Q: What is the target, and where does the binder sit?

A: It is an AAA+ ATPase domain-containing protein from Bacillota, possibly just one domain of it. A 65-residue minibinder lies across several of its helices and along the edge of a strand. All structures and outcomes here are computed, not measured.

Q: The target sequence is: MACVKVASFPFFKTLDDFDFDFQPTVNKQQIMDLASLRFIENNENILFVGTPGVGKTHLATAIGIECARSRYSTYFISFHELIAQLKKALLENRLETRLKHFAKYKILIIDEIGYLPIDLDASNLFFQLIAKRYEKHCTIITTNSNFSKWPDIFGSPTIANAILDRLLHHSHIISIKGPIL

The starting binder is: DHDYDDYDAFFAAADADLDAPGADDDDDAEYAEFQGYFRPYNEDGKRYTFEEKVEKVQEIIDRQQ

This is the structural model for those sequences.
Amino acid sequence: MACVKVASFPFFKTLDDFDFDFQPTVNKQQIMDLASLRFIENNENILFVGTPGVGKTHLATAIGIECARSRYSTYFISFHELIAQLKKALLENRLETRLKHFAKYKILIIDEIGYLPIDLDASNLFFQLIAKRYEKHCTIITTNSNFSKWPDIFGSPTIANAILDRLLHHSHIISIKGPIL
Amino acid sequence: DHDYDDYDAFFAAADADLDAPGADDDDDAEYAEFQGYFRPYNEDGKRYTFEEKVEKVQEIIDRQQ
Repeated sequence: MACVKVASFPFFKTLDDFDFDFQPTVNKQQIMDLASLRFIENNENILFVGTPGVGKTHLATAIGIECARSRYSTYFISFHELIAQLKKALLENRLETRLKHFAKYKILIIDEIGYLPIDLDASNLFFQLIAKRYEKHCTIITTNSNFSKWPDIFGSPTIANAILDRLLHHSHIISIKGPIL
Repeated sequence: DHDYDDYDAFFAAADADLDAPGADDDDDAEYAEFQGYFRPYNEDGKRYTFEEKVEKVQEIIDRQQ
């Protein structure tokens, strides 16, 4: 329970609260396999991709709640807020401390990557975090942007490739495309 | 102010830190893709280019339908 309280979840909706019958594009068995938490053993990532409003944040949060209930350190943050905090830490000469803070969570959920483009300095900050987490911890993301658009979001194909390599390497991809819930 | 060419060189060099083929005990690529798992190397052990990564992700998504 302590891990759930400090995780900063946007709401407390579990897998039992998700209506798989009204979102048939989600593979329920795939979600239940992830809910067994075996992905944590090998520091695997989870990438929820799909159109807006289809349940990505609900499922990411629900899996995050399962992780926190199993006493894994877990934290939820929107991509925009994460970037804002890293930029602030850089301006205050505290970047390394703030990177280490986010890098230490066993499960870090980053919501809504790619909603708006970010500048190259922000892209660099995000890469530094992903690189610290790579193969050490599990990162769960949600995005409504096709990965082919990530060069535009992050400001270059080279930066987008480096970020995507580390997010995709040892990852589970969950596609959700159905009706708005 | 940053030199943006330095960013490109930095990120291009970062590939050296990625795992080599064969370090992963999960060997069944067809089964892994059916379960939604992304594998970063092709059958020849070569890392996918960016465009190939995007295409492989789309193939995994299509198998989920």

Each trial alters the template, the best design so far. What does Phe11→Tyr + Ala12→Glu do?

A: It ranks about the same. In the binder's first helix, Phe11 rests against target Phe127, Thr158, Ile159 and Ala162, while Ala12 grazes Thr158. Both replacements add polarity, but the variant cannot be placed reliably, so their contacts are unknown.

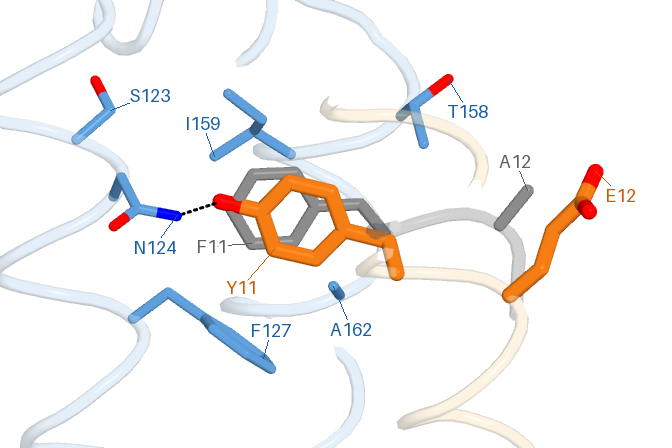
Phe11→Tyr + Ala12→Glu near target Phe127, Thr158 and Ile159, with old side chains gray, new ones orange and target residues blue. Each close-up shows one of several predicted models, with close polar atoms joined by dashes; the discussion ignores those that don't recur across predictions.

Q: And Phe11→Val alone?

A: Predicted binding is essentially unchanged. Valine offers that largely nonpolar patch less surface than a ring does, but the pose is too uncertain to show how it fits.

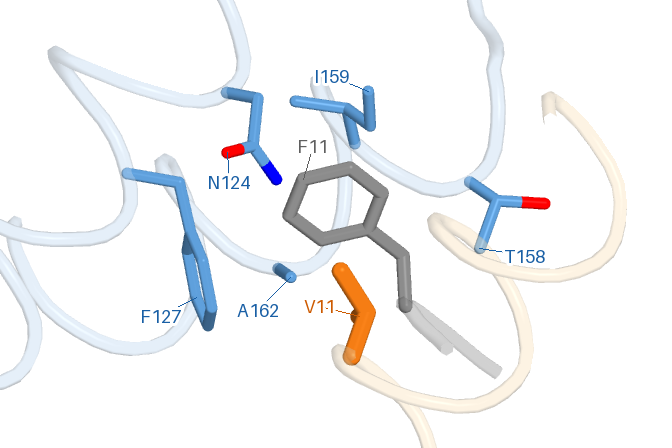
Phe11→Val beside target Phe127, Ile159 and Ala162.

Q: What about Phe11→Asp + Gln35→Pro + Lys53→Gln?

A: Its rank holds about level. The binder shifts, and Asp11 has no lasting contact. Position 35, in the second helix, loses its backbone hydrogen bond to target Gln30. In the third helix, Gln53 hydrogen-bonds to target Asp165 where lysine made a salt bridge. The contacts don't explain why these losses cost so little, and the starting design remains the template.

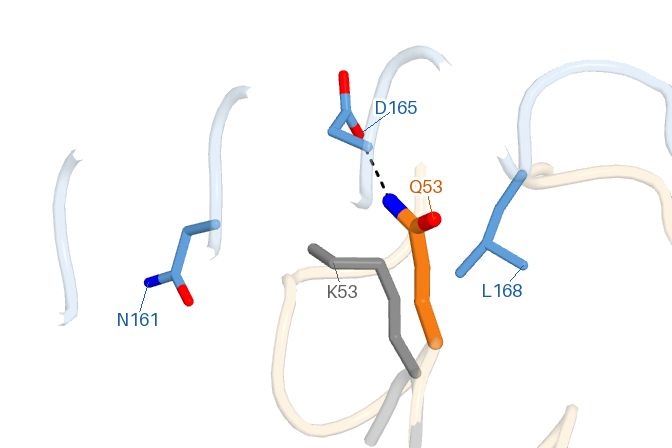
Lys53→Gln beside target Asn161, Asp165 and Leu168.

Q: How does Asp15→Asn fare?

A: It is a better predicted binder and becomes the template. Asp15, in the first helix, sat close to the target's equally negative Asp165. Neutral asparagine hydrogen-bonds to target Asn161 and the backbone of Thr158 and Ala162. The gain probably comes from replacing repulsion with an amide that can donate hydrogen bonds.

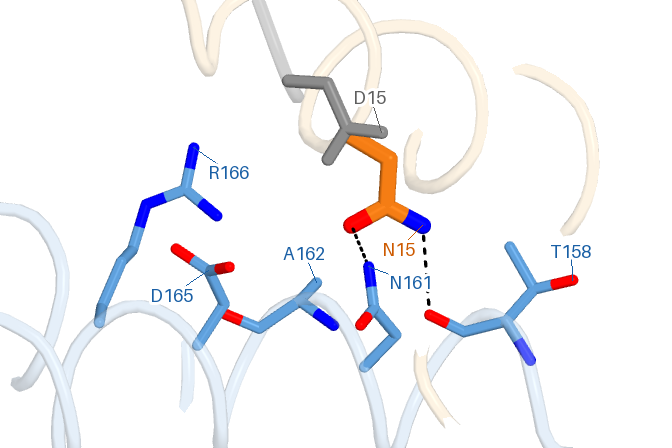
Asp15→Asn among target Thr158, Asn161, Ala162 and Asp165.

Q: What happens with Leu18→Gln + Val57→Tyr + Gln65→Asp?

A: Predicted binding is far weaker, with no dependable pose. Leu18, in the first helix, lay against target Tyr134, Asp165 and Arg166. Val57, in the third, nestled among target Phe147, Leu168 and Ile173, while terminal Gln65 made little contact. Lost nonpolar contact at 18 or crowding at 57 could be responsible.

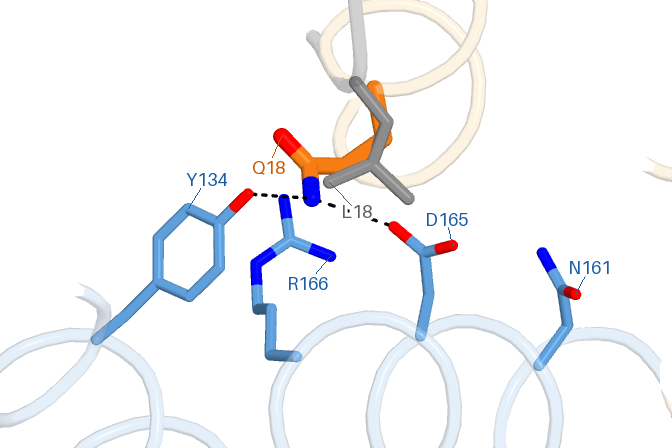
Leu18→Gln near target Tyr134, Asp165 and Arg166.

Q: And Tyr4→Phe + Phe11→Trp + Val54→Ala?

A: This ranks worse. In the first helix, Phe4 keeps the contact with target Leu120, and the larger Trp11 reaches Ser123 but leaves Thr158. In the third, Ala54 only brushes target Ser148, whereas valine also met Phe147. That lost nonpolar contact may matter, though the trial doesn't isolate it.

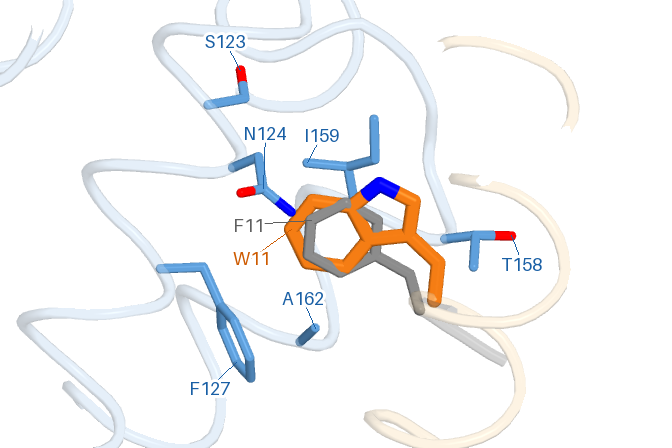
Phe11→Trp near target Ser123, Phe127 and Ile159.

Q: What does Gln64→Tyr do?

A: The modelled interaction gets weaker. Near the end of the third helix, Gln64 hydrogen-bonded to the backbone of target Ile173 and Ser175. Tyrosine loses those bonds and merely skims target Asn27. An amide, able to both donate and accept, seems better suited to this exposed strand.

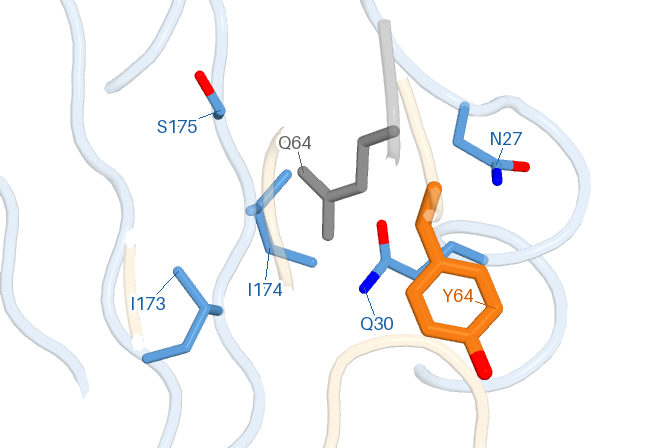
Gln64→Tyr near target Asn27, Ile173 and Ser175.

Q: How about Arg47→Ile + Phe50→Asn + Ile61→Trp?

A: It is a much poorer predicted binder, and its placement is unreliable. The loop residue Arg47 formed a salt bridge with target Asp165 and a hydrogen bond with Tyr134. In the third helix, Phe50 covered target Pro151, Ala160, Asn161 and Leu164, and Ile61 met Val49 and Ser175. Removing the charge, removing the ring or adding bulk could each hurt.

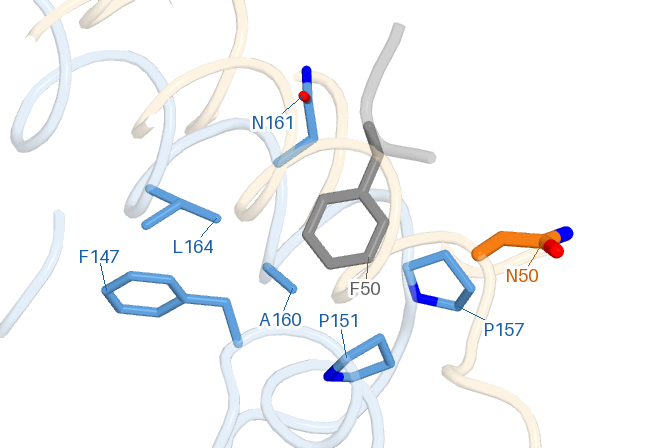
Phe50→Asn, laid onto the template's pose, near target Pro151, Ala160 and Leu164.

Q: What comes of Asn15→Glu?

A: Predicted binding weakens. No trustworthy pose emerges, but glutamate lacks asparagine's hydrogen-bond donor and restores a negative charge near target Asp165. As with the original aspartate, an acid appears less suitable here.

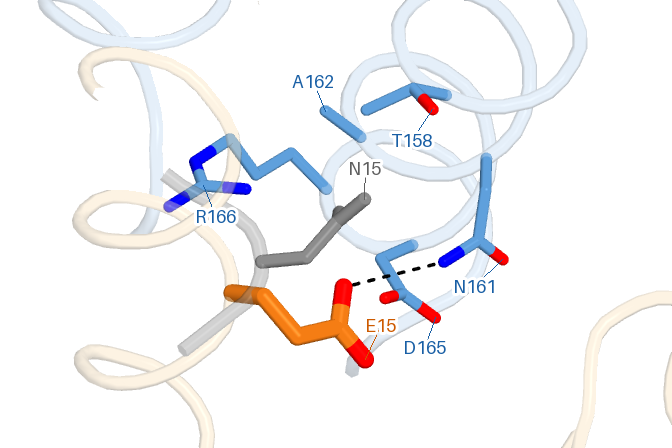
Asn15→Glu near target Asn161, Ala162 and Asp165.

Q: And Leu18→Val + Pro21→Glu?

A: The pair ranks better and is carried forward. Val18 keeps leucine's contacts with target Tyr134, Asp165 and Arg166. In the following loop, Pro21 had no lasting partner, while Glu21 lies against Tyr134 and hydrogen-bonds to it. That may outweigh the nearby negative charge of target Glu135, although neither mutation appears alone.

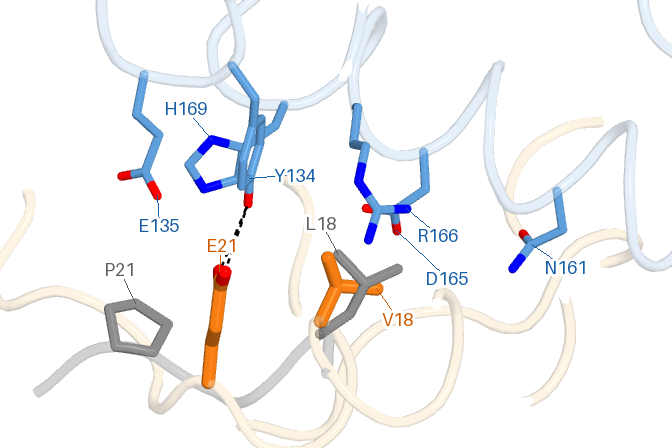
Leu18→Val + Pro21→Glu near target Tyr134, Glu135 and Arg166.

Q: What about Tyr4→Ala + Phe11→Ile?

A: The modelled interaction gets much weaker. Tyr4 touched target Ser156 in this template, and alanine has no stable contact. Ile11 keeps most of phenylalanine's neighbors but loses target Asn124, while binder Asn15 loses its bonds to Thr158 and Asn161. Shrinking both rings may unsettle the first helix.

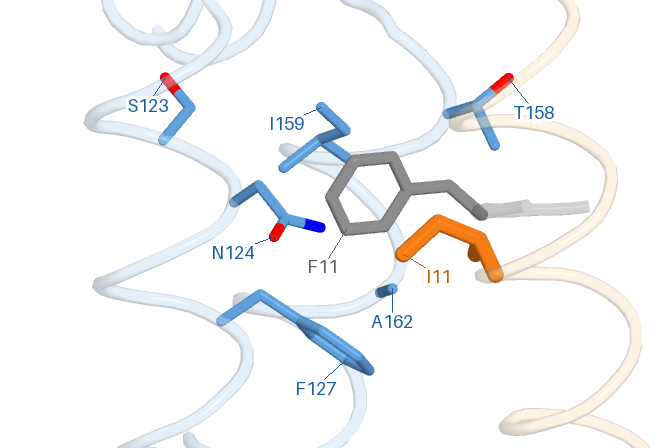
Phe11→Ile near target Asn124, Phe127 and Ile159.

Q: How does Gln35→Tyr do?

A: There is no real change in rank. Either residue hydrogen-bonds to target Gln30 through the binder's backbone, and the ring finds no additional partner.

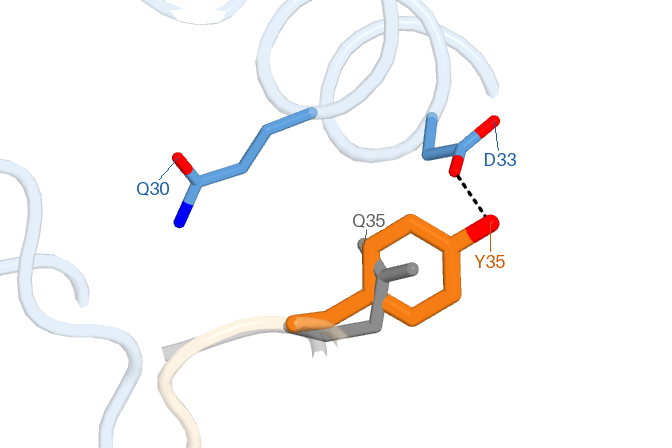
Gln35→Tyr near target Gln30 and Asp33.

Q: And Ala12→Asp + Gln35→Arg?

A: Predicted binding stays about the same, so the template stands. Asp12 grazes target Thr158 just as alanine did. Arg35 keeps the backbone bond to target Gln30 but forms no salt bridge with Asp33. Neither new charge seems to engage the target.

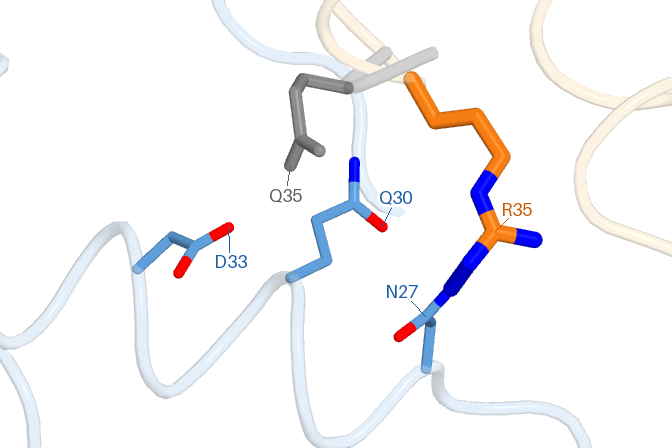
Gln35→Arg near target Asn27, Gln30 and Asp33.

Q: What happens with Ala14→Lys + Asp26→Ala + Tyr37→Arg?

A: It ranks far worse and has no reliable pose. Ala14, in the first helix, sat against target Phe127 with its backbone bonded to Arg166, where a long, positive lysine might clash. Of the loop residues, Asp26 had no lasting contact, but Tyr37 spread over target Glu44, His170, Ser171 and His172. Losing that ring is another plausible cause.

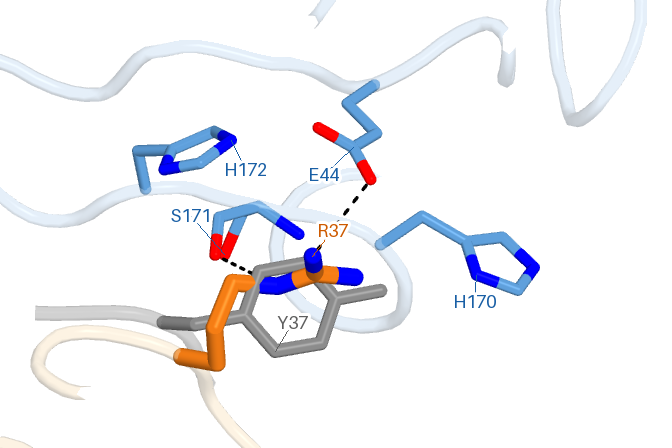
Tyr37→Arg near target Glu44, His170 and His172.

Q: And Phe34→Arg + Gln35→Met + Phe38→Tyr?

A: Predicted binding is stronger, making this the new template. In the second helix, Arg34 forms a salt bridge with target Asp33, where phenylalanine had no partner. Met35 keeps the backbone bond to target Gln30, adds one to His172, and lies against Asp33, Leu34 and His172. In the loop, Tyr38 preserves the contacts with target Leu168 and Ile173 and the backbone pairing with Ser171. The new contacts at 34 and 35 likely help, but the credit cannot be divided.

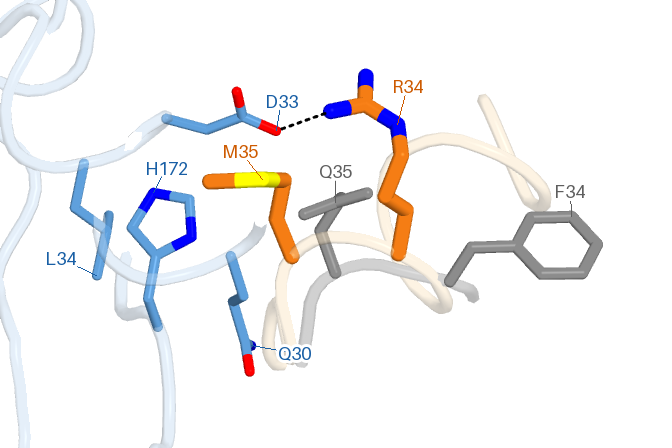
Phe34→Arg + Gln35→Met near target Asp33, Leu34 and His172.

Q: Which design is best overall?

A: That one, which ranks far better than the start and has a confidently modelled interface. It carries Asp15→Asn + Leu18→Val + Pro21→Glu + Phe34→Arg + Gln35→Met + Phe38→Tyr.

Its sequence is: DHDYDDYDAFFAAANADVDAEGADDDDDAEYAERMGYYRPYNEDGKRYTFEEKVEKVQEIIDRQQ

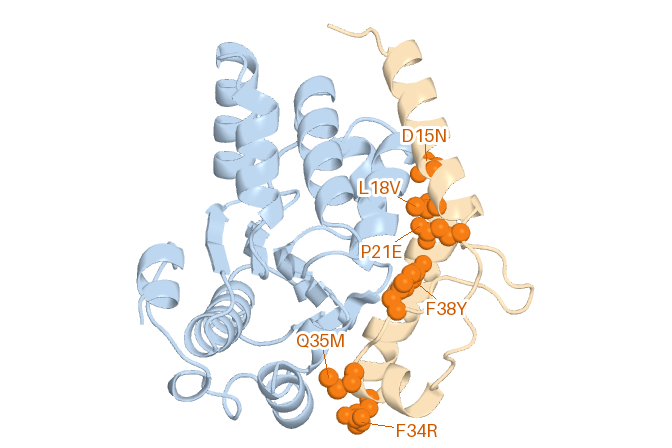
The whole final complex, with the target pale blue, the binder pale orange and side chains that differ from the start as orange spheres.

Q: What does this target want from a binder?

A: The clearest preferences in the predictions are amides: binder Asn15 near target Asp165, and Gln64 against the strand backbone. As combinations, they also favor Val18 with Glu21 beside target Tyr134, and Arg34, Met35 and Tyr38 toward target Asp33, His172 and Ile173.

The rest of the modelled interface rests on binder rings at 4, 7, 10, 11, 37 and 50, a small Ala14, aliphatic residues at 54, 57, 60 and 61, and positive Arg47 and Lys53 facing target Asp165. Evidence for these is less direct, since most changed only in groups or not at all, and early replacements at 11 and 53 left the rank level.

The predictions argue against an acid at 15, tyrosine at 64, and combinations that strip nonpolar contacts or add bulk at close-fitting positions.